Q: What surface does this nanobody cover on its target, a DUF3489 domain-containing protein?

The target, possibly a single domain of the protein, is: MPPRNPTQDELLALLDKLPCGGTAQELVTGLACSGTKLKQLLVPLIVAGEVFSEPIRHPATGKPTNVFKRKRND

The starting nanobody is: DVQLQASGGGSVQAGGSLRLSCVASQNIREDDIAGWYRQVPGSQRERVALIIFDISHYAGSVEGRFTISRDNAKNSIYLQMNNLKPEDSAVYYCRAQIRGDYWGQGTQVTVSS

The predicted pose of the binder on its target:
Amino acid sequence: MPPRNPTQDELLALLDKLPCGGTAQELVTGLACSGTKLKQLLVPLIVAGEVFSEPIRHPATGKPTNVFKRKRND
Amino acid sequence: DVQLQASGGGSVQAGGSLRLSCVASQNIREDDIAGWYRQVPGSQRERVALIIFDISHYAGSVEGRFTISRDNAKNSIYLQMNNLKPEDSAVYYCRAQIRGDYWGQGTQVTVSS
């Protein structure tokens, strides 16, 4: 089946459900889209300051990786 | 801590080219944000270009003239500046977000008419 073509709003809604953020791979899985499509959605949001990255140790490999999180508006 | 060393600035005449380099003391991963900023005295620092996932974003005033790139083997980011104008004169700073937000010391670019 072809990958879905999700919107930025769908990505933001997914990030709202992930209080600790998600890796790029977790977001690809959650949106059922290609990695290229995820990057196309993420970069404008990062440029706008709506999404940011945070380094973690990958739980499966122990290697450094980034999680992406939605900026909190409190 | 990560240290960033910026170089490649100098004086050129309008229409000329310069290539800025920034060497990081640690690896810059594909999903780390890196970029170049510039500042004229008395003004706020402005974003010129950034790169993440090998996708680049440029300020409108430099789009088509400047190219940001990355060489992960050398832990380096570059800014190729073509068709320089006097309004491009500034101190240029590299920035990298690698387990924190780090800035280079700056390199002066001066473009004369």

A: It covers a helix face bearing K39, V43 and V47, and a neighboring strand bearing P64, N66 and F68. CDR2 lies mainly on the helix and CDR1 mainly along the strand. Numbering is sequential along each chain and follows no antibody scheme. Every structure and outcome here is computed, with nothing measured in a lab.

Q: Call the best design so far the reference. In its CDR2, F53 rests against the target's K39 and F68. Is F53V an upgrade or a downgrade for binding?

A: A predicted downgrade, with no reliable placement on the target. Valine probably lacks the reach to span helix and strand as the ring does.

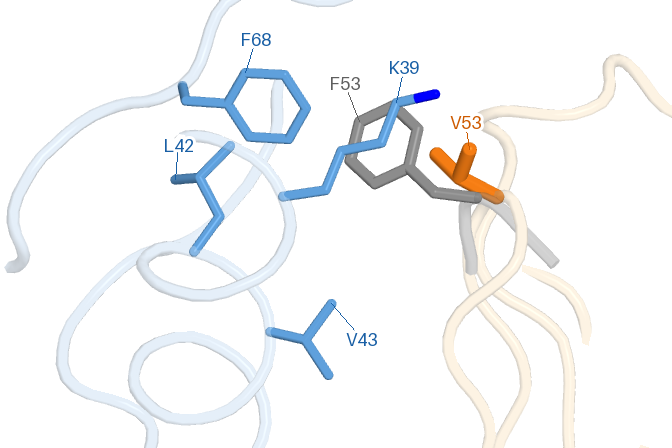
F53V is overlaid on the reference pose near target K39, L42, V43 and F68, with the old side chain gray, the new one orange and target residues blue. Only one of the repeated predictions is pictured each time, with dashes for its possible hydrogen bonds; the text goes by what most predictions agree on, which may be fewer bonds.

Q: D31 in CDR1 lies against target N66 and makes a backbone hydrogen bond to it. Before D31A goes on an order sheet, does it hurt binding?

A: Yes, predicted binding suffers, and the pose becomes uncertain. Alanine can still make backbone bonds, so the aspartate side chain itself seems to matter.

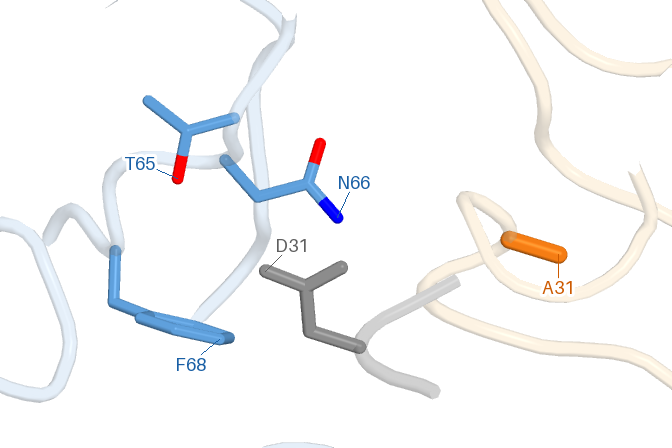
D31A is overlaid on the reference pose beside target T65, N66 and F68.

Q: L50 in CDR2 touches target V47. Tell me whether L50I gains or loses affinity.

A: Neither; predicted affinity is about the same, so the reference stays. Isoleucine also meets V47, and a similarly sized hydrophobic group apparently serves equally well.

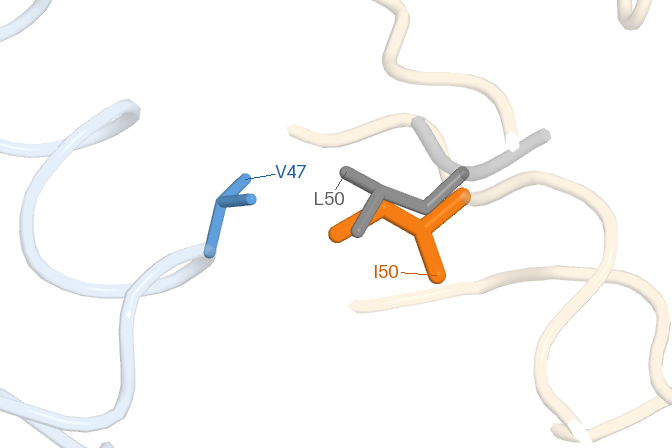
L50I is shown beside target V47.

Q: The next design pairs L50I, by target V47, with I55V. The binder's I55 leans on target K39 and V43. Does the pair outperform the reference?

A: No, they are predicted to perform alike, and neither replacement is kept. I50 holds V47, while the shorter V55 retains V43 but lets go of K39. Elsewhere, binder F53 reaches target A24, and binder R99 is no longer near the like-charged target R57. Small gains and losses may cancel.

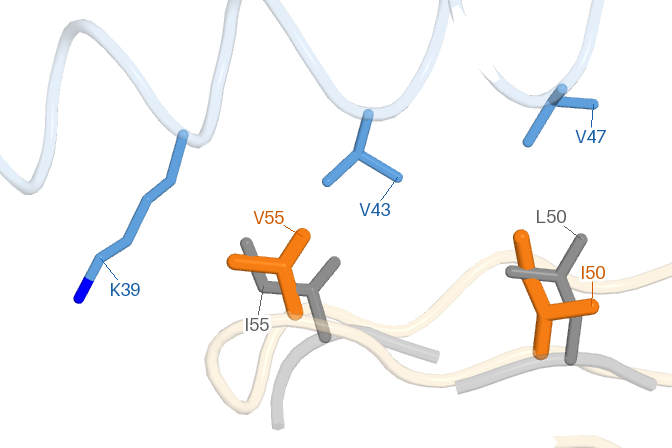
I55V and L50I are shown with target K39, V43 and V47.

Q: Back at the binder's contact with target N66, how does D31Q change affinity?

A: It probably lowers it, as the prediction finds no convincing pose. Glutamine is polar but longer and uncharged, which suggests that polarity alone is insufficient here.

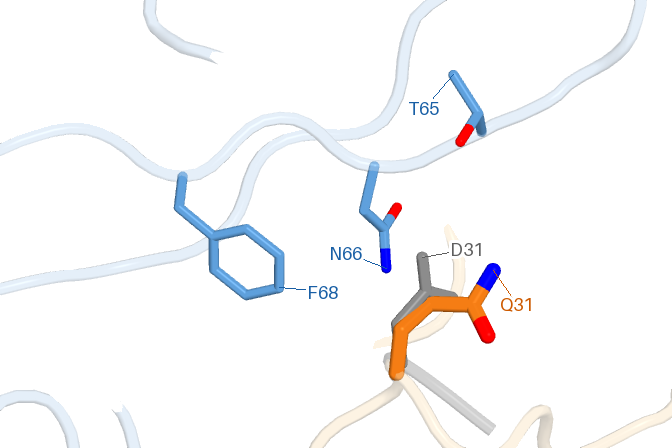
D31Q is shown with target T65, N66 and F68.

Q: Suppose D31V, again at target N66, comes with H57L, where the CDR2 histidine sits against target V47. What happens to binding?

A: Predicted binding decreases, and no dependable contacts emerge. Valine removes the carboxylate and leucine removes a polar ring, but their effects cannot be separated.

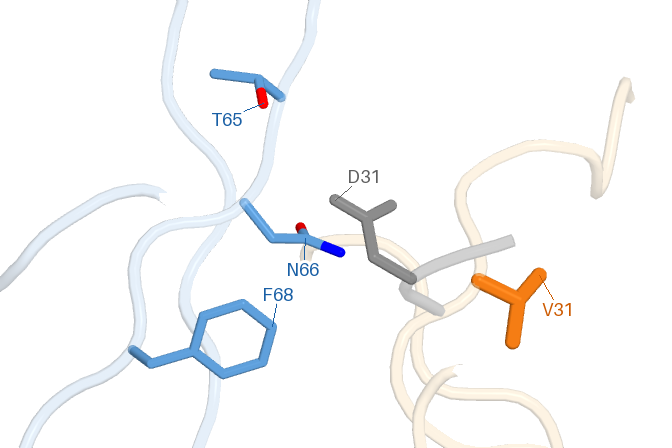
D31V is overlaid on the reference pose near target T65, N66 and F68.

Q: E30 in CDR1 forms a salt bridge with target K39. Is E30P an upgrade or a downgrade?

A: Neither; it is a predicted sideways move and is not adopted. Proline makes no lasting target contact, and binder R99 slips off target P64. The bridge may be worth little overall, as is common when water competes for the charges.

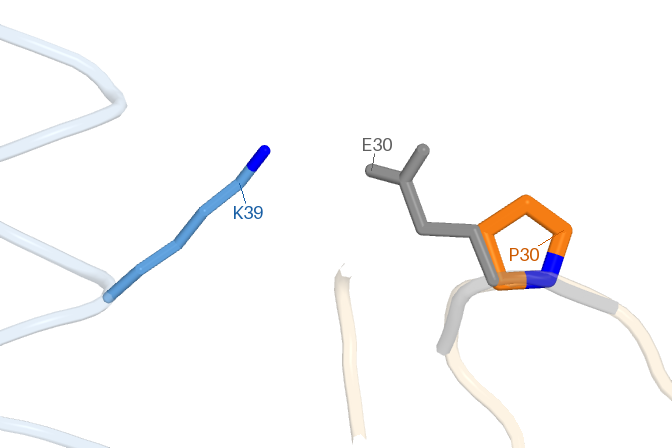
E30P is shown beside target K39.

Q: R29 in CDR1 hydrogen-bonds to the backbone of target P64, while binder D31 engages target N66. Would ordering R29K with D31T hurt binding?

A: Yes, modelled binding suffers, with no trustworthy pose. Either replacement could be responsible, although the result fits the earlier losses on replacing D31.

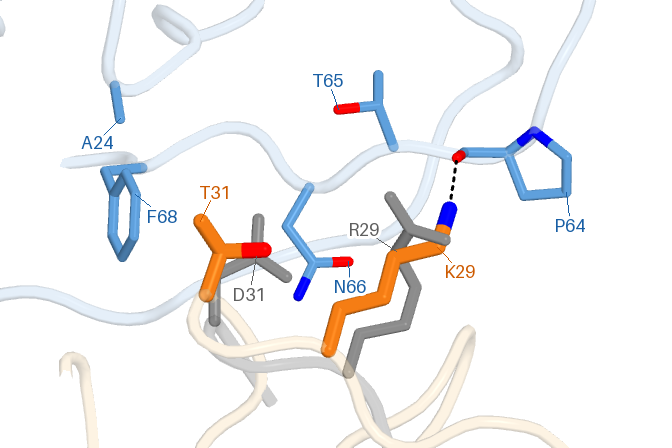
D31T and R29K are shown with target A24, P64, T65, N66 and F68.

Q: Does L50K, at the leucine touching target V47, gain or lose affinity?

A: It loses predicted affinity, and the binder's placement is unclear. Since isoleucine is tolerated, the likely trouble is a charge beside a nonpolar valine. The starting design remains the reference.

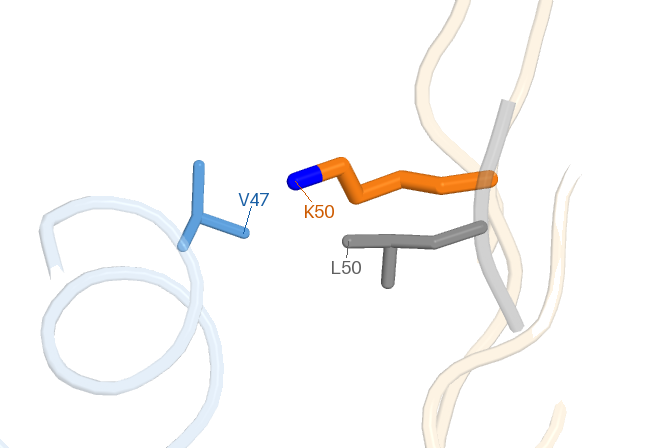
L50K is shown beside target V47.

Q: I52 in CDR2 contacts target V43. R99 in CDR3 lies on target P64, close to target R57. Does I52A with R99Q outperform the reference?

A: Yes, it is predicted to outperform, and it becomes the reference. Q99 keeps the P64 contact without setting a positive charge beside R57. A52 only grazes V43, while its neighbor F53 gains target A24 and L42. Less repulsion and more room for the ring to settle are both plausible, but neither replacement is tested alone.

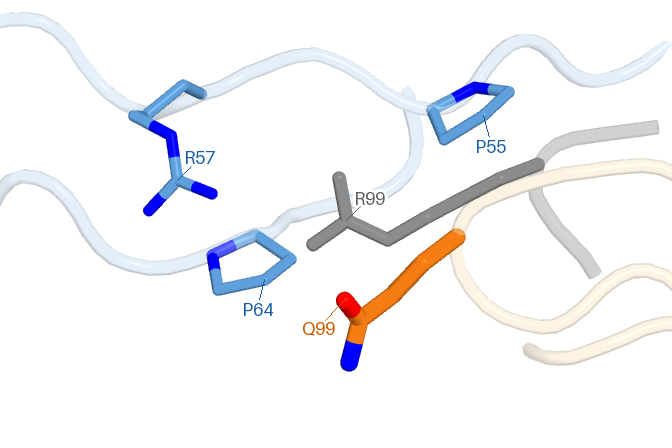
R99Q is shown with target P55, R57 and P64.

Q: On that new reference, how do R29M and D32E together change affinity? R29 bonds to the target's P64 backbone, and D32, also in CDR1, hydrogen-bonds to target N66.

A: They are expected to lower it sharply, and no clear pose remains. Methionine cannot make arginine's bond, and the longer glutamate may overshoot N66, though each one's share is unknown.

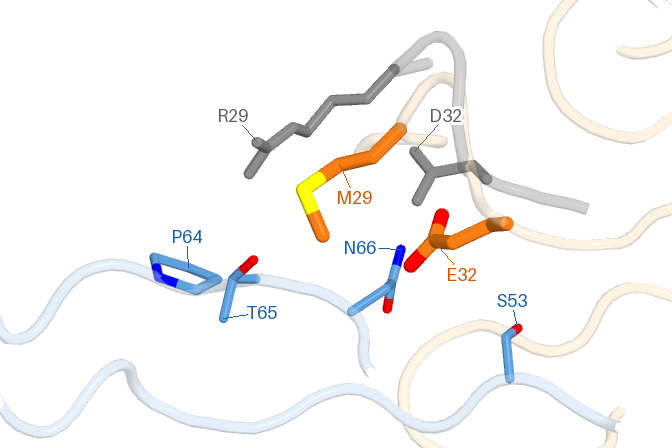
R29M and D32E are shown with target S53, P64, T65 and N66.

Q: If I55L goes in where isoleucine meets target K39 and V43, what happens to binding?

A: Predicted binding decreases steeply, leaving no credible arrangement of the pair. Valine, tolerated alongside L50I in the earlier background, shares isoleucine's branch next to the backbone. Leucine branches farther out, so shape may be the issue.

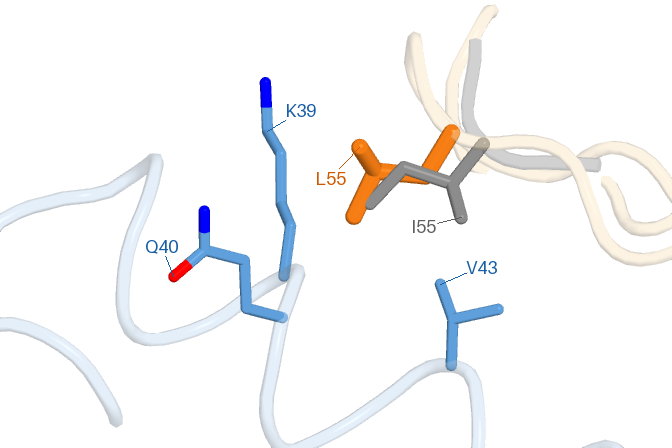
I55L is shown with target K39, Q40 and V43.

Q: Is L50F, at the binder's contact with target V47, an upgrade or a downgrade?

A: A large predicted downgrade, without a reliable pose. The ring is hydrophobic but probably too bulky for a space that accepts leucine or isoleucine.

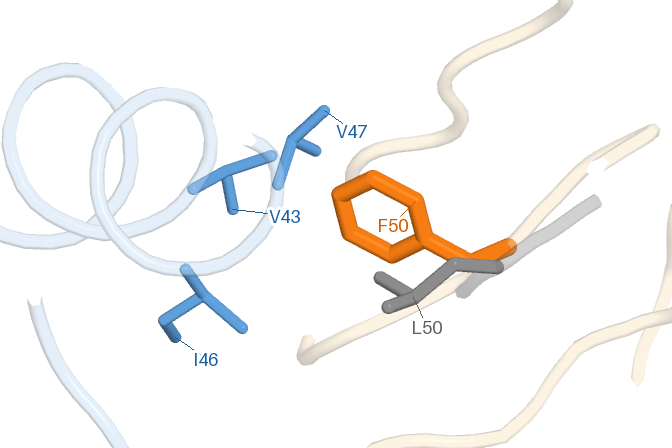
L50F is shown with target V43, I46 and V47.

Q: Binder F53 now nestles among target A24, K39, L42 and F68. Before I order F53D, does it hurt binding?

A: Yes, computed binding suffers badly, and the complex is poorly defined. Although K39 offers an opposite charge, the patch is mostly nonpolar. As with valine, losing the ring probably leaves it unfilled, and burying a carboxylate would add a cost.

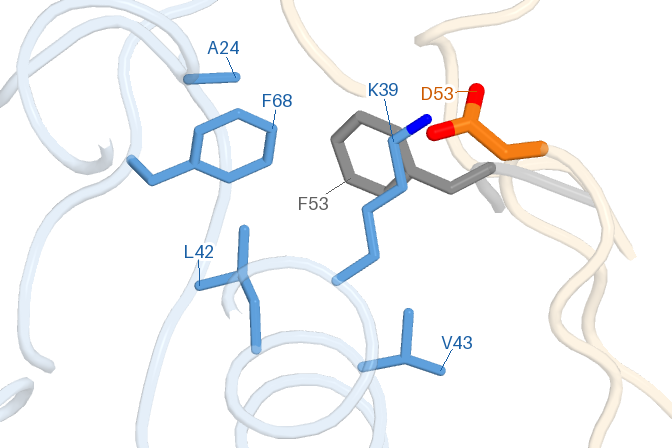
F53D is overlaid on the reference pose among target A24, K39, L42, F68 and V43.

Q: Tell me whether H57W, at the histidine resting on target V47, gains or loses affinity.

A: It loses a great deal of predicted affinity and cannot be placed with confidence. Tryptophan's double ring may crowd this part of the helix.

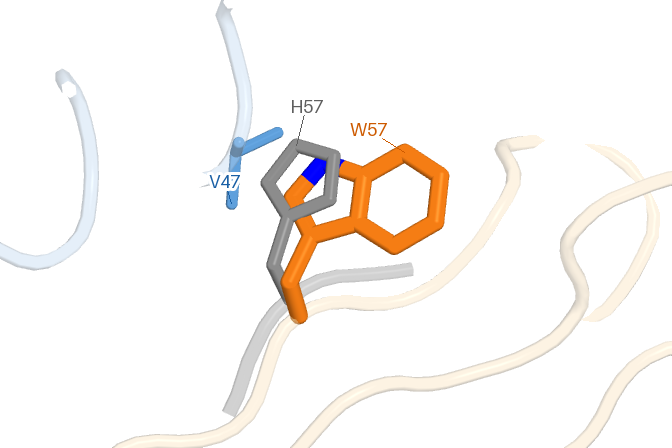
H57W is shown beside target V47.

Q: R29A replaces the arginine that bonds to the target's P64 backbone. Does it outperform the reference?

A: Yes, it outperforms in the prediction and is carried forward with I52A and R99Q. A29 has no persistent target contact, so the contacts do not explain the gain. Perhaps holding a long, charged side chain in place costs more than its hydrogen bond returns.

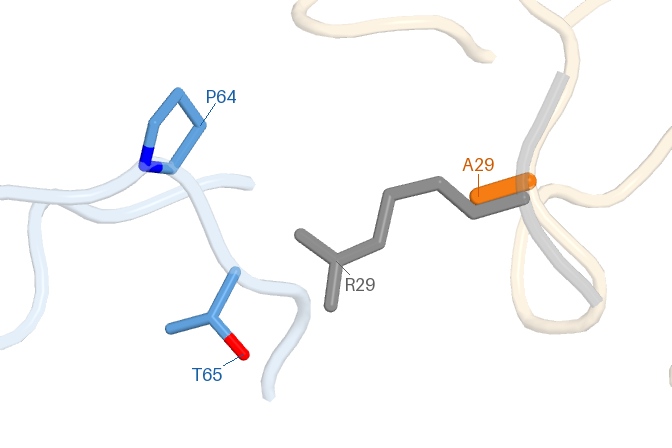
R29A is shown with target P64 and T65.

Q: Y58 in CDR2 has no consistent contact with the target. How does Y58E change affinity?

A: It probably raises it, according to the prediction, and Y58E joins the reference. E58 makes no regular contact either, but binder D31 gains target F68 and binder F53 gains target V43, while binder L50 leaves target V47. The benefit looks indirect, possibly through a small shift in how the loops sit.

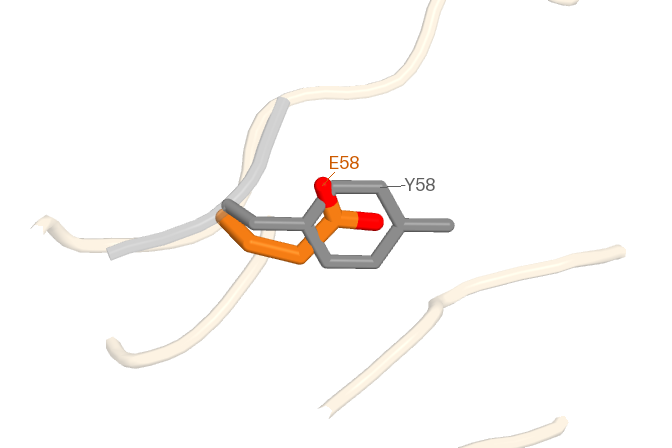
Y58E is shown with no target residue near enough to draw.

Q: Take E30D with G100S. Binder E30 pairs with target K39, and G100 in CDR3 just brushes target P55. What happens to binding?

A: Modelled binding decreases greatly. D30 keeps the salt bridge, S100 has no stable target contact, and binder F53 loses target V43. The shorter acid might tug the loop, or serine might disturb a bend that needs glycine; this design cannot distinguish them.

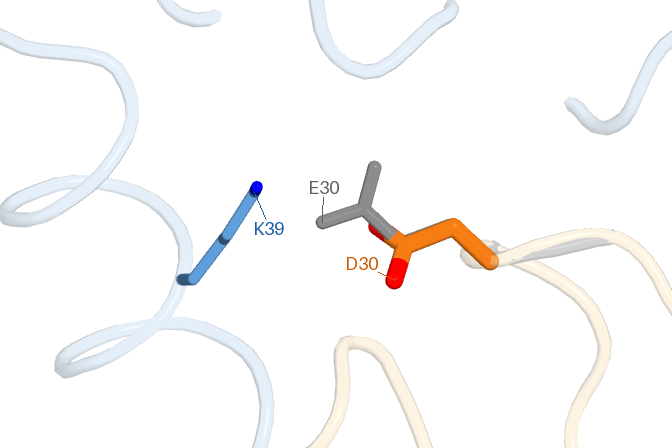
E30D is shown beside target K39.

Q: I33 in CDR1 sits against target I46. Is I33E an upgrade or a downgrade?

A: A large predicted downgrade. E33 only skims target I46 and S53, and binder D31 loses target F68. Binder Q97 gains a hydrogen bond to the S53 backbone, but that apparently cannot repay trading a hydrophobic contact for a charge.

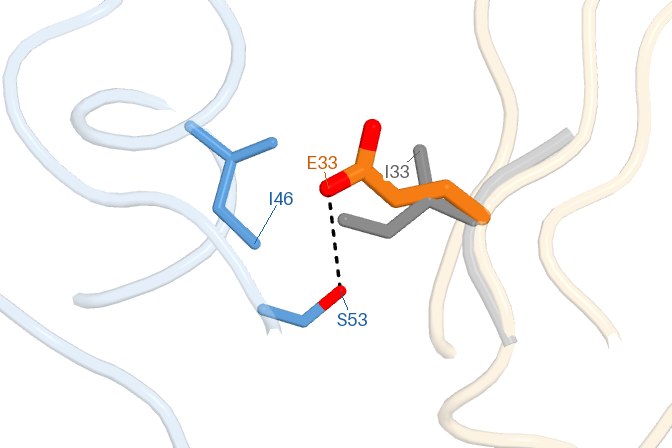
I33E is shown with target I46 and S53.

Q: Which design comes out best overall?

A: The one carrying R29A, I52A, Y58E and R99Q. It is predicted to bind far better than the start, with a confidently modelled interface.

Its sequence is: DVQLQASGGGSVQAGGSLRLSCVASQNIAEDDIAGWYRQVPGSQRERVALIAFDISHEAGSVEGRFTISRDNAKNSIYLQMNNLKPEDSAVYYCRAQIQGDYWGQGTQVTVSS

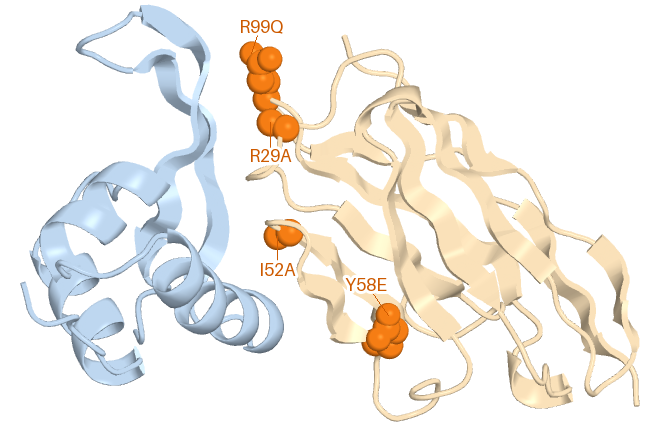
The whole final complex has the target in pale blue and the binder in pale orange, with side chains that differ from the start as orange spheres.

Q: So what does this target want from a binder?

A: The predictions favor closely fitted hydrophobic groups along the helix. Binder F53 is central, with its aromatic ring among target A24, K39, L42, V43 and F68. Around it, they favor a side chain branched near the backbone at binder position 55, nonpolar I33 against target I46, and modestly sized H57 against target V47. The binder's framework R47 also touches V47 and bonds to its backbone. Binder position 50 accepts leucine or isoleucine, although its direct contact is absent in the final design.

Along the strand, the predictions favor keeping the binder's short acids, D31 and D32, which hydrogen-bond to target N66. The evidence is stronger for D31, since D32 changes only in a pair. Binder E30's salt bridge appears dispensable in the starting design. The favored binder also has alanine at 29, glutamate at 58, and small A52 together with neutral Q99.

Q: And what should the binder avoid?

A: The predictions disfavor losing the ring at 53, replacing D31, putting lysine at 50 or glutamate at 33, and adding bulky aromatics at 50 or 57. Even conservative replacements deserve caution: I55L, and E30D combined with G100S, both bring large losses in predicted binding.